The target is the bacterial ATP synthase subunit delta.

Target sequence: MADLTTLARPYARAAFEYARERNALPPWRNFLLHLSELVALAPVRDLITSPAVKRAERAELLGELASEHPPSGGANLLRLMAENDRLQVLPALAAEFMRLAAMAETTAKVVIETAVPLEKAHSERLIEALSRRLDCKIEAHFEVVPEIIGGVVIRADDHVIDGSIATRLRRLARAMVA

Starting binder sequence: MPSSRSPKEEKERLLKVYEKLMRFYRKEIAKKRKEGKKPGNEEDIAINEAFLAAAEAEYAEILKL

The two are predicted to dock like this:
Amino acid sequence: MADLTTLARPYARAAFEYARERNALPPWRNFLLHLSELVALAPVRDLITSPAVKRAERAELLGELASEHPPSGGANLLRLMAENDRLQVLPALAAEFMRLAAMAETTAKVVIETAVPLEKAHSERLIEALSRRLDCKIEAHFEVVPEIIGGVVIRADDHVIDGSIATRLRRLARAMVA
Amino acid sequence: MPSSRSPKEEKERLLKVYEKLMRFYRKEIAKKRKEGKKPGNEEDIAINEAFLAAAEAEYAEILKL
Repeated sequence: MADLTTLARPYARAAFEYARERNALPPWRNFLLHLSELVALAPVRDLITSPAVKRAERAELLGELASEHPPSGGANLLRLMAENDRLQVLPALAAEFMRLAAMAETTAKVVIETAVPLEKAHSERLIEALSRRLDCKIEAHFEVVPEIIGGVVIRADDHVIDGSIATRLRRLARAMVA
Repeated sequence: MPSSRSPKEEKERLLKVYEKLMRFYRKEIAKKRKEGKKPGNEEDIAINEAFLAAAEAEYAEILKL
């Protein structure tokens, strides 16, 4: 039996990526917050588990209750979750979405060491690749370290880094050296 | 996240949510009665009536706040 946080993660990541690609994080944040508040109400929990209410109707009503104008894709998310009997994970989904959104607003400071200066275009591509892999903005400081035998050394220069971000950064750095 | 709503605003929000729920259940009950003798309709009506009654009772309590 999986806990609600584990079940919510795929939905939260999908909603987050969809919202970020469309620059719609604020309306999605509000939508999911309202859904989370609704599911905390006993009559709403009764609705989403009722054998007397079709799954599609549960999704439709929740969307209407949460917002007069749900964000693009919001109704589709609710329909998908209802079909899979996952509406009860909405509070955990909202919490995970908020965590992902907060991380996206976080800037990770990194130091990038190379044996010779990188061309500007390569530096920009590296920063964008790091940003995509780490799900955050990158503030990079480049240092030339002639003693490096080929490749690039990337290290965190920030005391406030999520452990999973630090792990992915180290993995990415190793892949680039190889 | 800090609440962005005053107690009055929260009360008004809850009243609107319960009003929509009550309307939904009333509509479902009416629809099932109009369909007549389908298997499961009587059970669905009974469930929806119980949920409607609970929502109406809570709505009345919220009005008093």

All structures and binding effects described here are computational predictions, with no experimental measurements behind them.

## Mutant 1: A55L

What happens when A55, in the binder's second helix and without a lasting target contact, becomes leucine?

Result: The change is predicted to improve binding and is carried forward. L55 rests against the target's P43, while binder F51 loses its contact with target S50. The longer nonpolar side chain probably reaches a proline ring that alanine cannot.

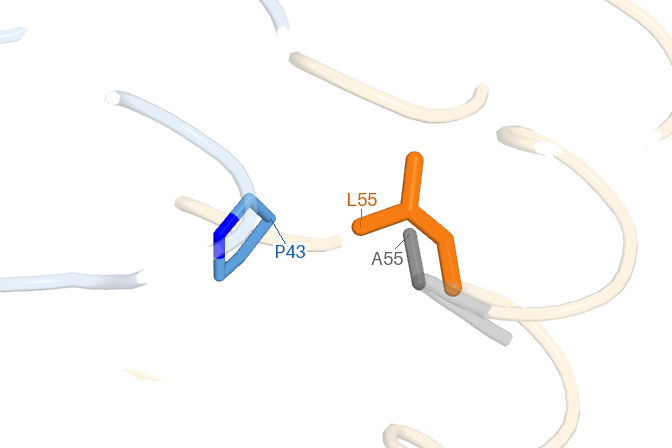
A55L beside target P43, with the old side chain gray, the new one orange and target residues blue, as in all close-ups. The close-ups each come from a single predicted structure, whose polar contacts are dashed; the description keeps to bonds found in a majority of the models.

## Mutant 2: F24T, Y25E, N48T

Binder F24 lies against target L47, V53, E57 and L61. Y25 grazes target D46, L47 and V53, and N48 grazes S50, A52 and V53. How do threonines at 24 and 48 and glutamate at 25 fare?

Result: Predicted binding is far weaker than for mutant 1, and no reliable bound arrangement emerges. Losing two aromatic rings beside a largely nonpolar patch is a plausible cause, though the changes cannot be separated.

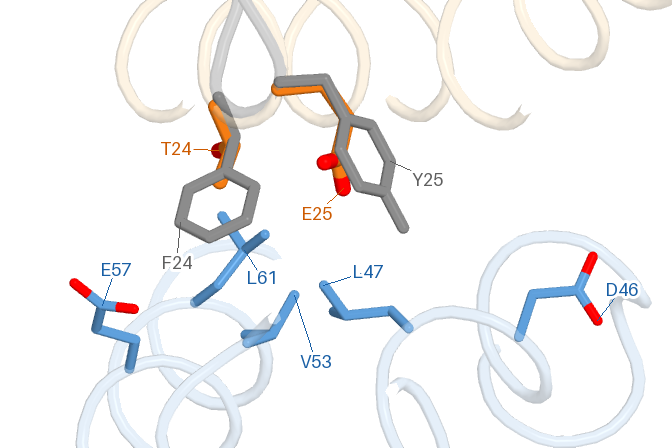
F24T and Y25E, overlaid on the earlier design's pose, with target D46, L47, V53, E57 and L61.

## Mutant 3: R13K, K31N, E58P

In the binder's first helix, R13 brushes target E37 and K31 forms a salt bridge with target E57. In the second, E58 skims target P43. What do lysine, asparagine and proline do at these respective sites?

Result: The trio is predicted to destabilize the complex severely, leaving the binder's placement uncertain. Asparagine cannot form a salt bridge and proline tends to disrupt helices, so either might contribute.

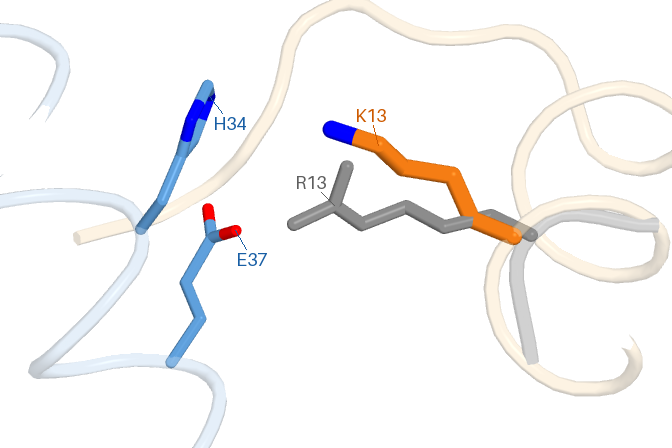
R13K near target H34 and E37.

## Mutant 4: E28H

Binder E28 sits close to another negative charge, target E57. What if it becomes histidine?

Result: This is predicted to impair binding. H28 forms a hydrogen bond with E57, but binder K31 loses its salt bridge to that residue. The lost ion pair may outweigh the relief from repulsion.

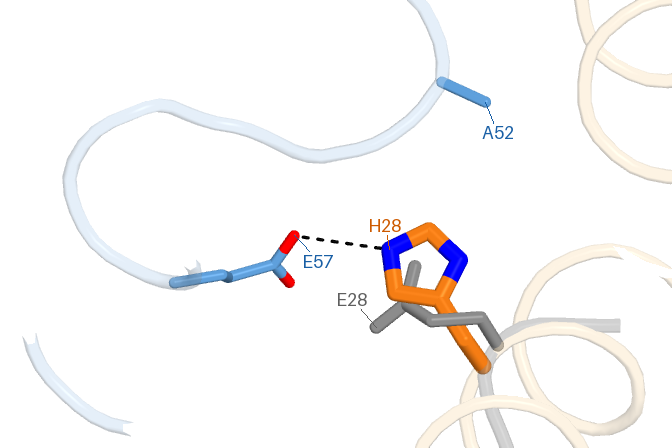
E28H with target A52 and E57.

## Mutant 5: F51I

F51, in the binder's second helix, leans on target D46. How does isoleucine compare?

Result: Predicted binding is much weaker. I51 only brushes target S50, although binder M1 gains a contact with target L33. Isoleucine's branching near the backbone may fit this helical site poorly, but the contacts do not explain so large a drop.

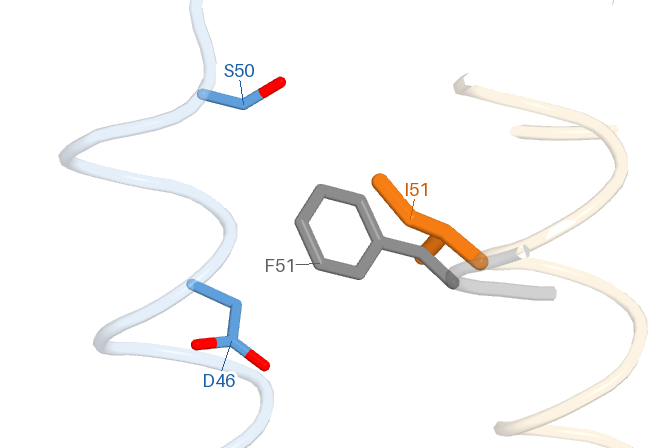
F51I near target D46 and S50.

## Mutant 6: Y25W

Binder Y25 makes glancing contact with target D46, L47 and V53. What does tryptophan's larger ring system do here?

Result: This single change is predicted to impair binding greatly, and the model finds no dependable docking position. Tryptophan may be too bulky for the space.

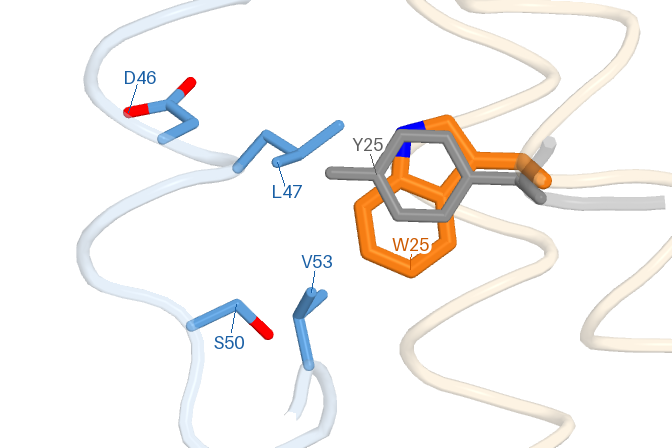
Y25W among target D46, L47, S50 and V53.

## Mutant 7: R5K, Y25F, N48F

R5, in the binder's opening loop, forms a salt bridge with target E37, while Y25 and N48 lightly touch the region around target V53. What follows from lysine at 5 and phenylalanine at both other sites?

Result: The predicted complex is far less stable, with no trustworthy pose. R5K and Y25F are conservative, whereas N48F adds considerable bulk, but none can be blamed individually.

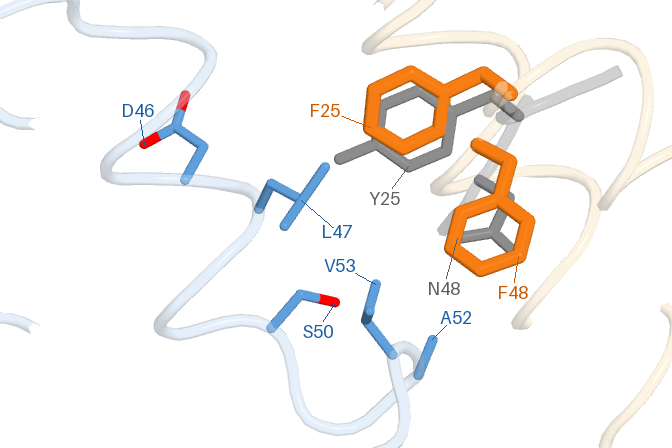
N48F and Y25F with target D46, L47, S50, A52 and V53.

## Mutant 8: F51A

What if binder F51, lying against target D46, is trimmed to alanine?

Result: The change is predicted to stabilize the complex relative to mutant 1, so the best design so far now carries A55L and F51A. A51 has no persistent target contact, but binder Y25 now settles against target L47. Alanine favors helices and may leave room for closer packing nearby, which neither phenylalanine nor branched isoleucine seems to allow.

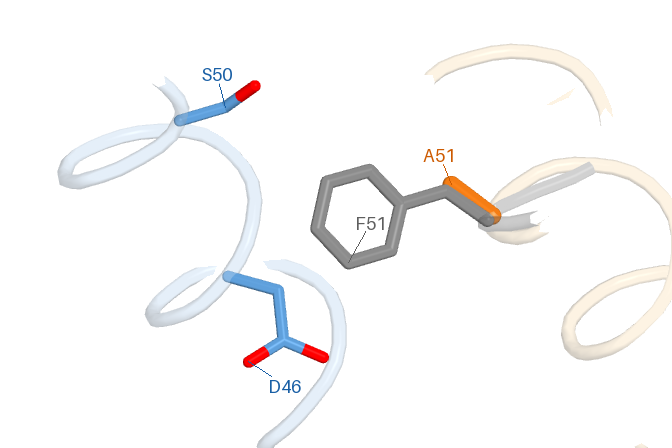
F51A near target D46 and S50.

## Mutant 9: P2L

In the best design so far, P2 in the binder's opening loop rests on target L33. What does leucine do in its place?

Result: Predicted binding is essentially unchanged, and P2 stays. L2 makes no steady contact, suggesting that proline's contact contributes little.

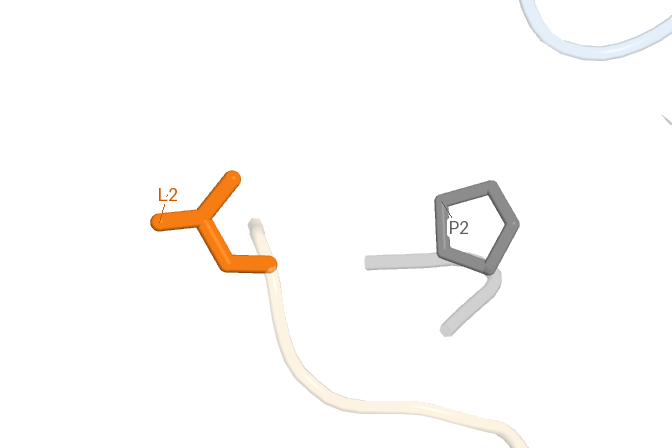
P2L, with the old binder overlaid on the new pose and no target residue close enough to draw.

## Mutant 10: R5K, L14F, L21V

Binder R5 pairs with target E37, while first-helix residues L14 and L21 meet target L41 and P43, respectively. How do lysine, phenylalanine and valine perform in their places?

Result: Together they are predicted to impair binding sharply. K5 loses the salt bridge, F14 only grazes L41, and V21 still meets P43. The first two differences may both matter, suggesting that preserving charge or nonpolar character is not enough without the right shape.

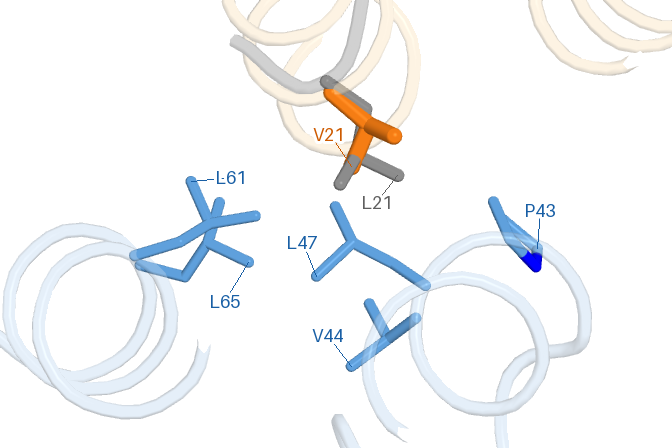
L21V with target P43, V44, L47, L61 and L65.

## Mutant 11: L14Y, F24V, Y25L

Binder L14 contacts target L41, F24 spans target L47, V53, E57 and L61, and Y25 meets L47. What happens with tyrosine at 14, valine at 24 and leucine at 25?

Result: Predicted binding falls steeply, and the binder cannot be placed with confidence. Valine probably cannot cover the surface that phenylalanine does, though the other changes may share responsibility.

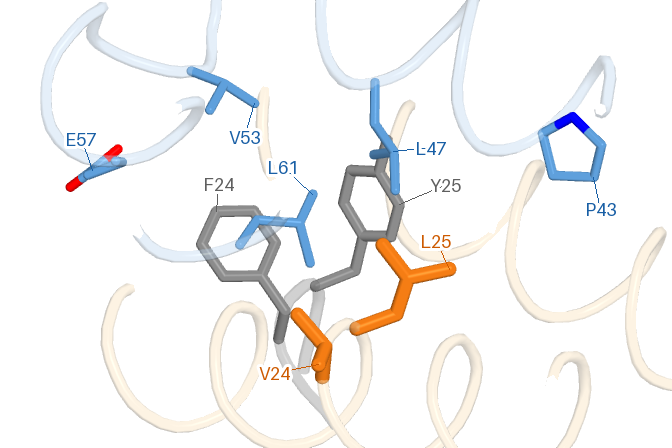
F24V and Y25L with target P43, L47, V53, E57 and L61.

## Mutant 12: P2A, L21T, Y25I

Binder P2, L21 and Y25 rest against target L33, P43 and L47, respectively. What is the effect of alanine, threonine and isoleucine there?

Result: The combination is predicted to destabilize the complex greatly, with no convincing bound pose. Two neighboring sites on the first helix receive side chains branched near the backbone, one of them polar, which may disturb both helix and packing.

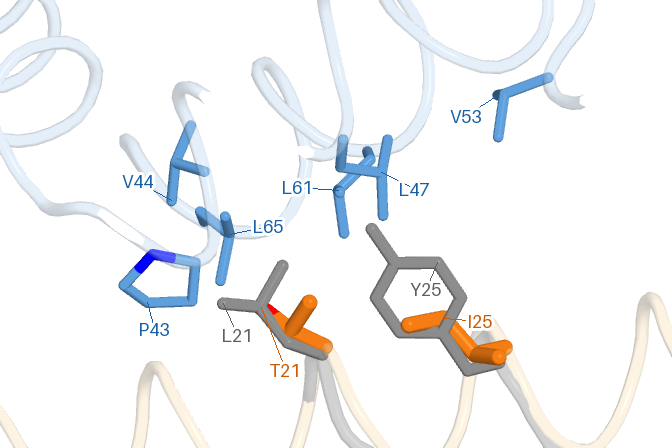
L21T and Y25I with target P43, V44, L47, V53, L61 and L65.

## Mutant 13: Y18Q

Y18, in the binder's first helix, lies against target P43. How does glutamine compare?

Result: Binding is predicted to be weaker. Q18 makes only faint contact with P43. Aromatic rings stack well against proline, and a flexible polar side chain is probably a poor substitute.

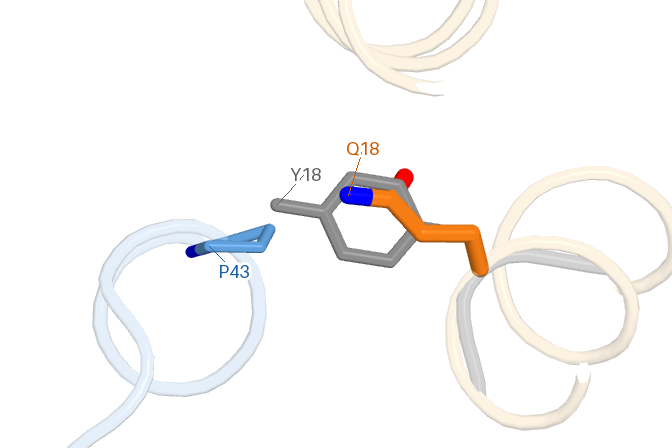
Y18Q beside target P43.

## Mutant 14: P2L, Y18L, K31R

Binder P2 touches target L33, Y18 covers target P43, and K31 pairs with target E57. What about leucine at the first two sites and arginine at the third?

Result: These changes are predicted to impair binding. Both leucines keep the respective contacts, and R31 keeps the salt bridge but approaches the target's positively charged K54. Since P2L alone is neutral, that repulsion or the missing ring at 18 is the likelier cause.

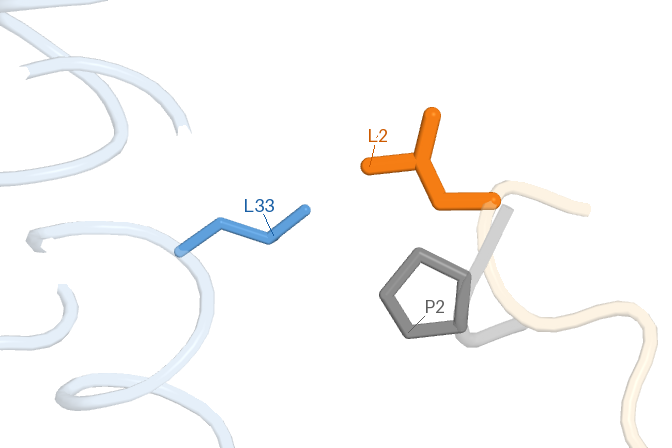
P2L near target L33, with the old binder overlaid on the new pose.

## Mutant 15: S3F, R23K, E49Q

S3, in the binder's opening loop, skims target E37, while its helical residues R23 and E49 have no regular target contact. What do phenylalanine, lysine and glutamine bring, respectively?

Result: Predicted binding is stronger than for mutant 8, and all three changes join the best design so far. F3 nestles against target L33, H34 and E37, while K23 and Q49 still make no steady contact. The ring's added packing is a plausible explanation, but no mutant tests it alone.

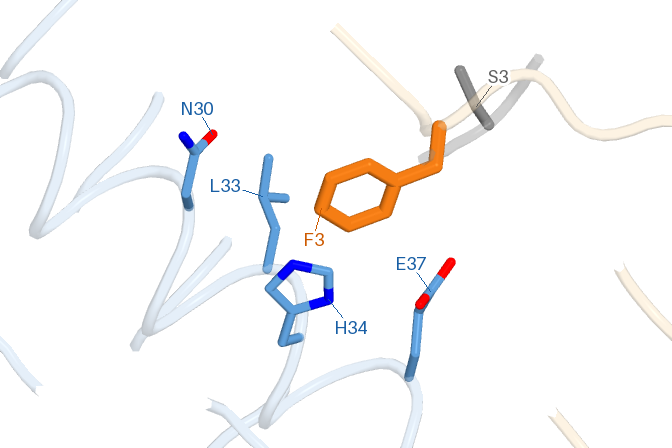
S3F with target N30, L33, H34 and E37.

## Mutant 16: Y25M

Binder Y25 still sits against target L47. What does flexible methionine do here?

Result: The swap is predicted to destabilize the complex relative to mutant 15. M25 keeps the L47 contact and binder L21 gains one with target V44, so the contacts do not explain the decline. With tryptophan also faring badly, the site may prefer tyrosine's particular size and shape.

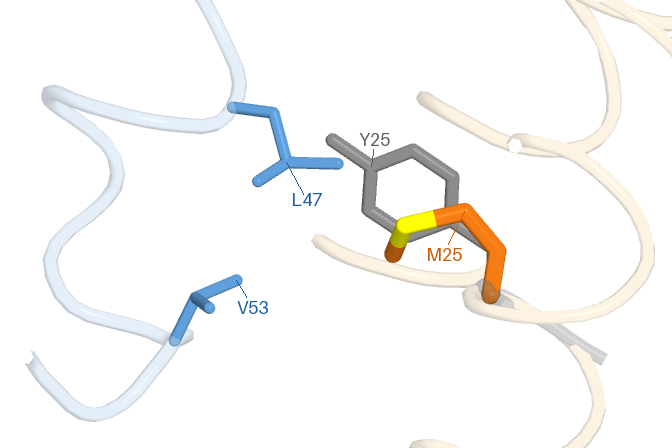
Y25M beside target L47 and V53.

## Mutant 17: R5D, Y25D, K31R

Binder R5 and K31 form salt bridges with target E37 and E57, and Y25 meets target L47. What happens with aspartate at 5 and 25 and arginine at 31?

Result: Predicted binding is far weaker, and the bound position is unresolved. Negative charges facing a glutamate and a leucine would both be unfavorable, though their effects are not isolated.

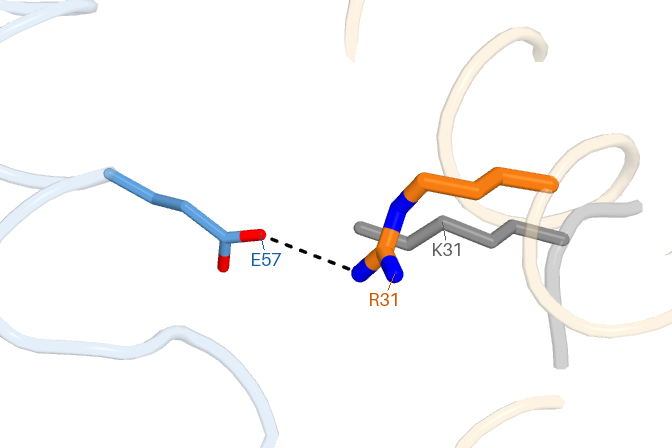
K31R near target E57.

## What this target wants

The best design overall is mutant 15, carrying S3F, R23K, E49Q, F51A and A55L, with a confidently modelled interface and far stronger predicted binding than the starting binder.

Final binder sequence: MPFSRSPKEEKERLLKVYEKLMKFYRKEIAKKRKEGKKPGNEEDIAINQAALAALEAEYAEILKL

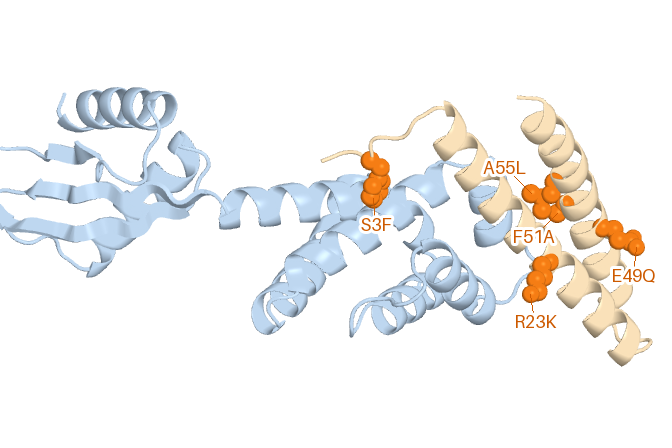
The final complex, with the target pale blue, the binder pale orange and side chains that differ from the start as orange spheres.

The predictions favor a largely nonpolar binding face. Binder Y18, L21 and L55 gather around target P43, while F24 and Y25 cover the patch around target L47. Tyrosine is preferred at 18 and 25 over the alternatives tried, and alanine at 51. Binder L14 meets target L41, and F3 extends the interface to target L33, H34 and E37. Binder V17, K20, D44 and I47 also make contact but are untested.

Positive side chains suit the target's glutamates, with binder R5 facing E37 and K31 facing E57. The predictions argue against relieving the E28 repulsion at the expense of K31's salt bridge, and against isoleucine at 51. Shrinking binder L21 or F24, replacing R5 and putting proline in a helix also look risky, although that evidence comes only from combined changes.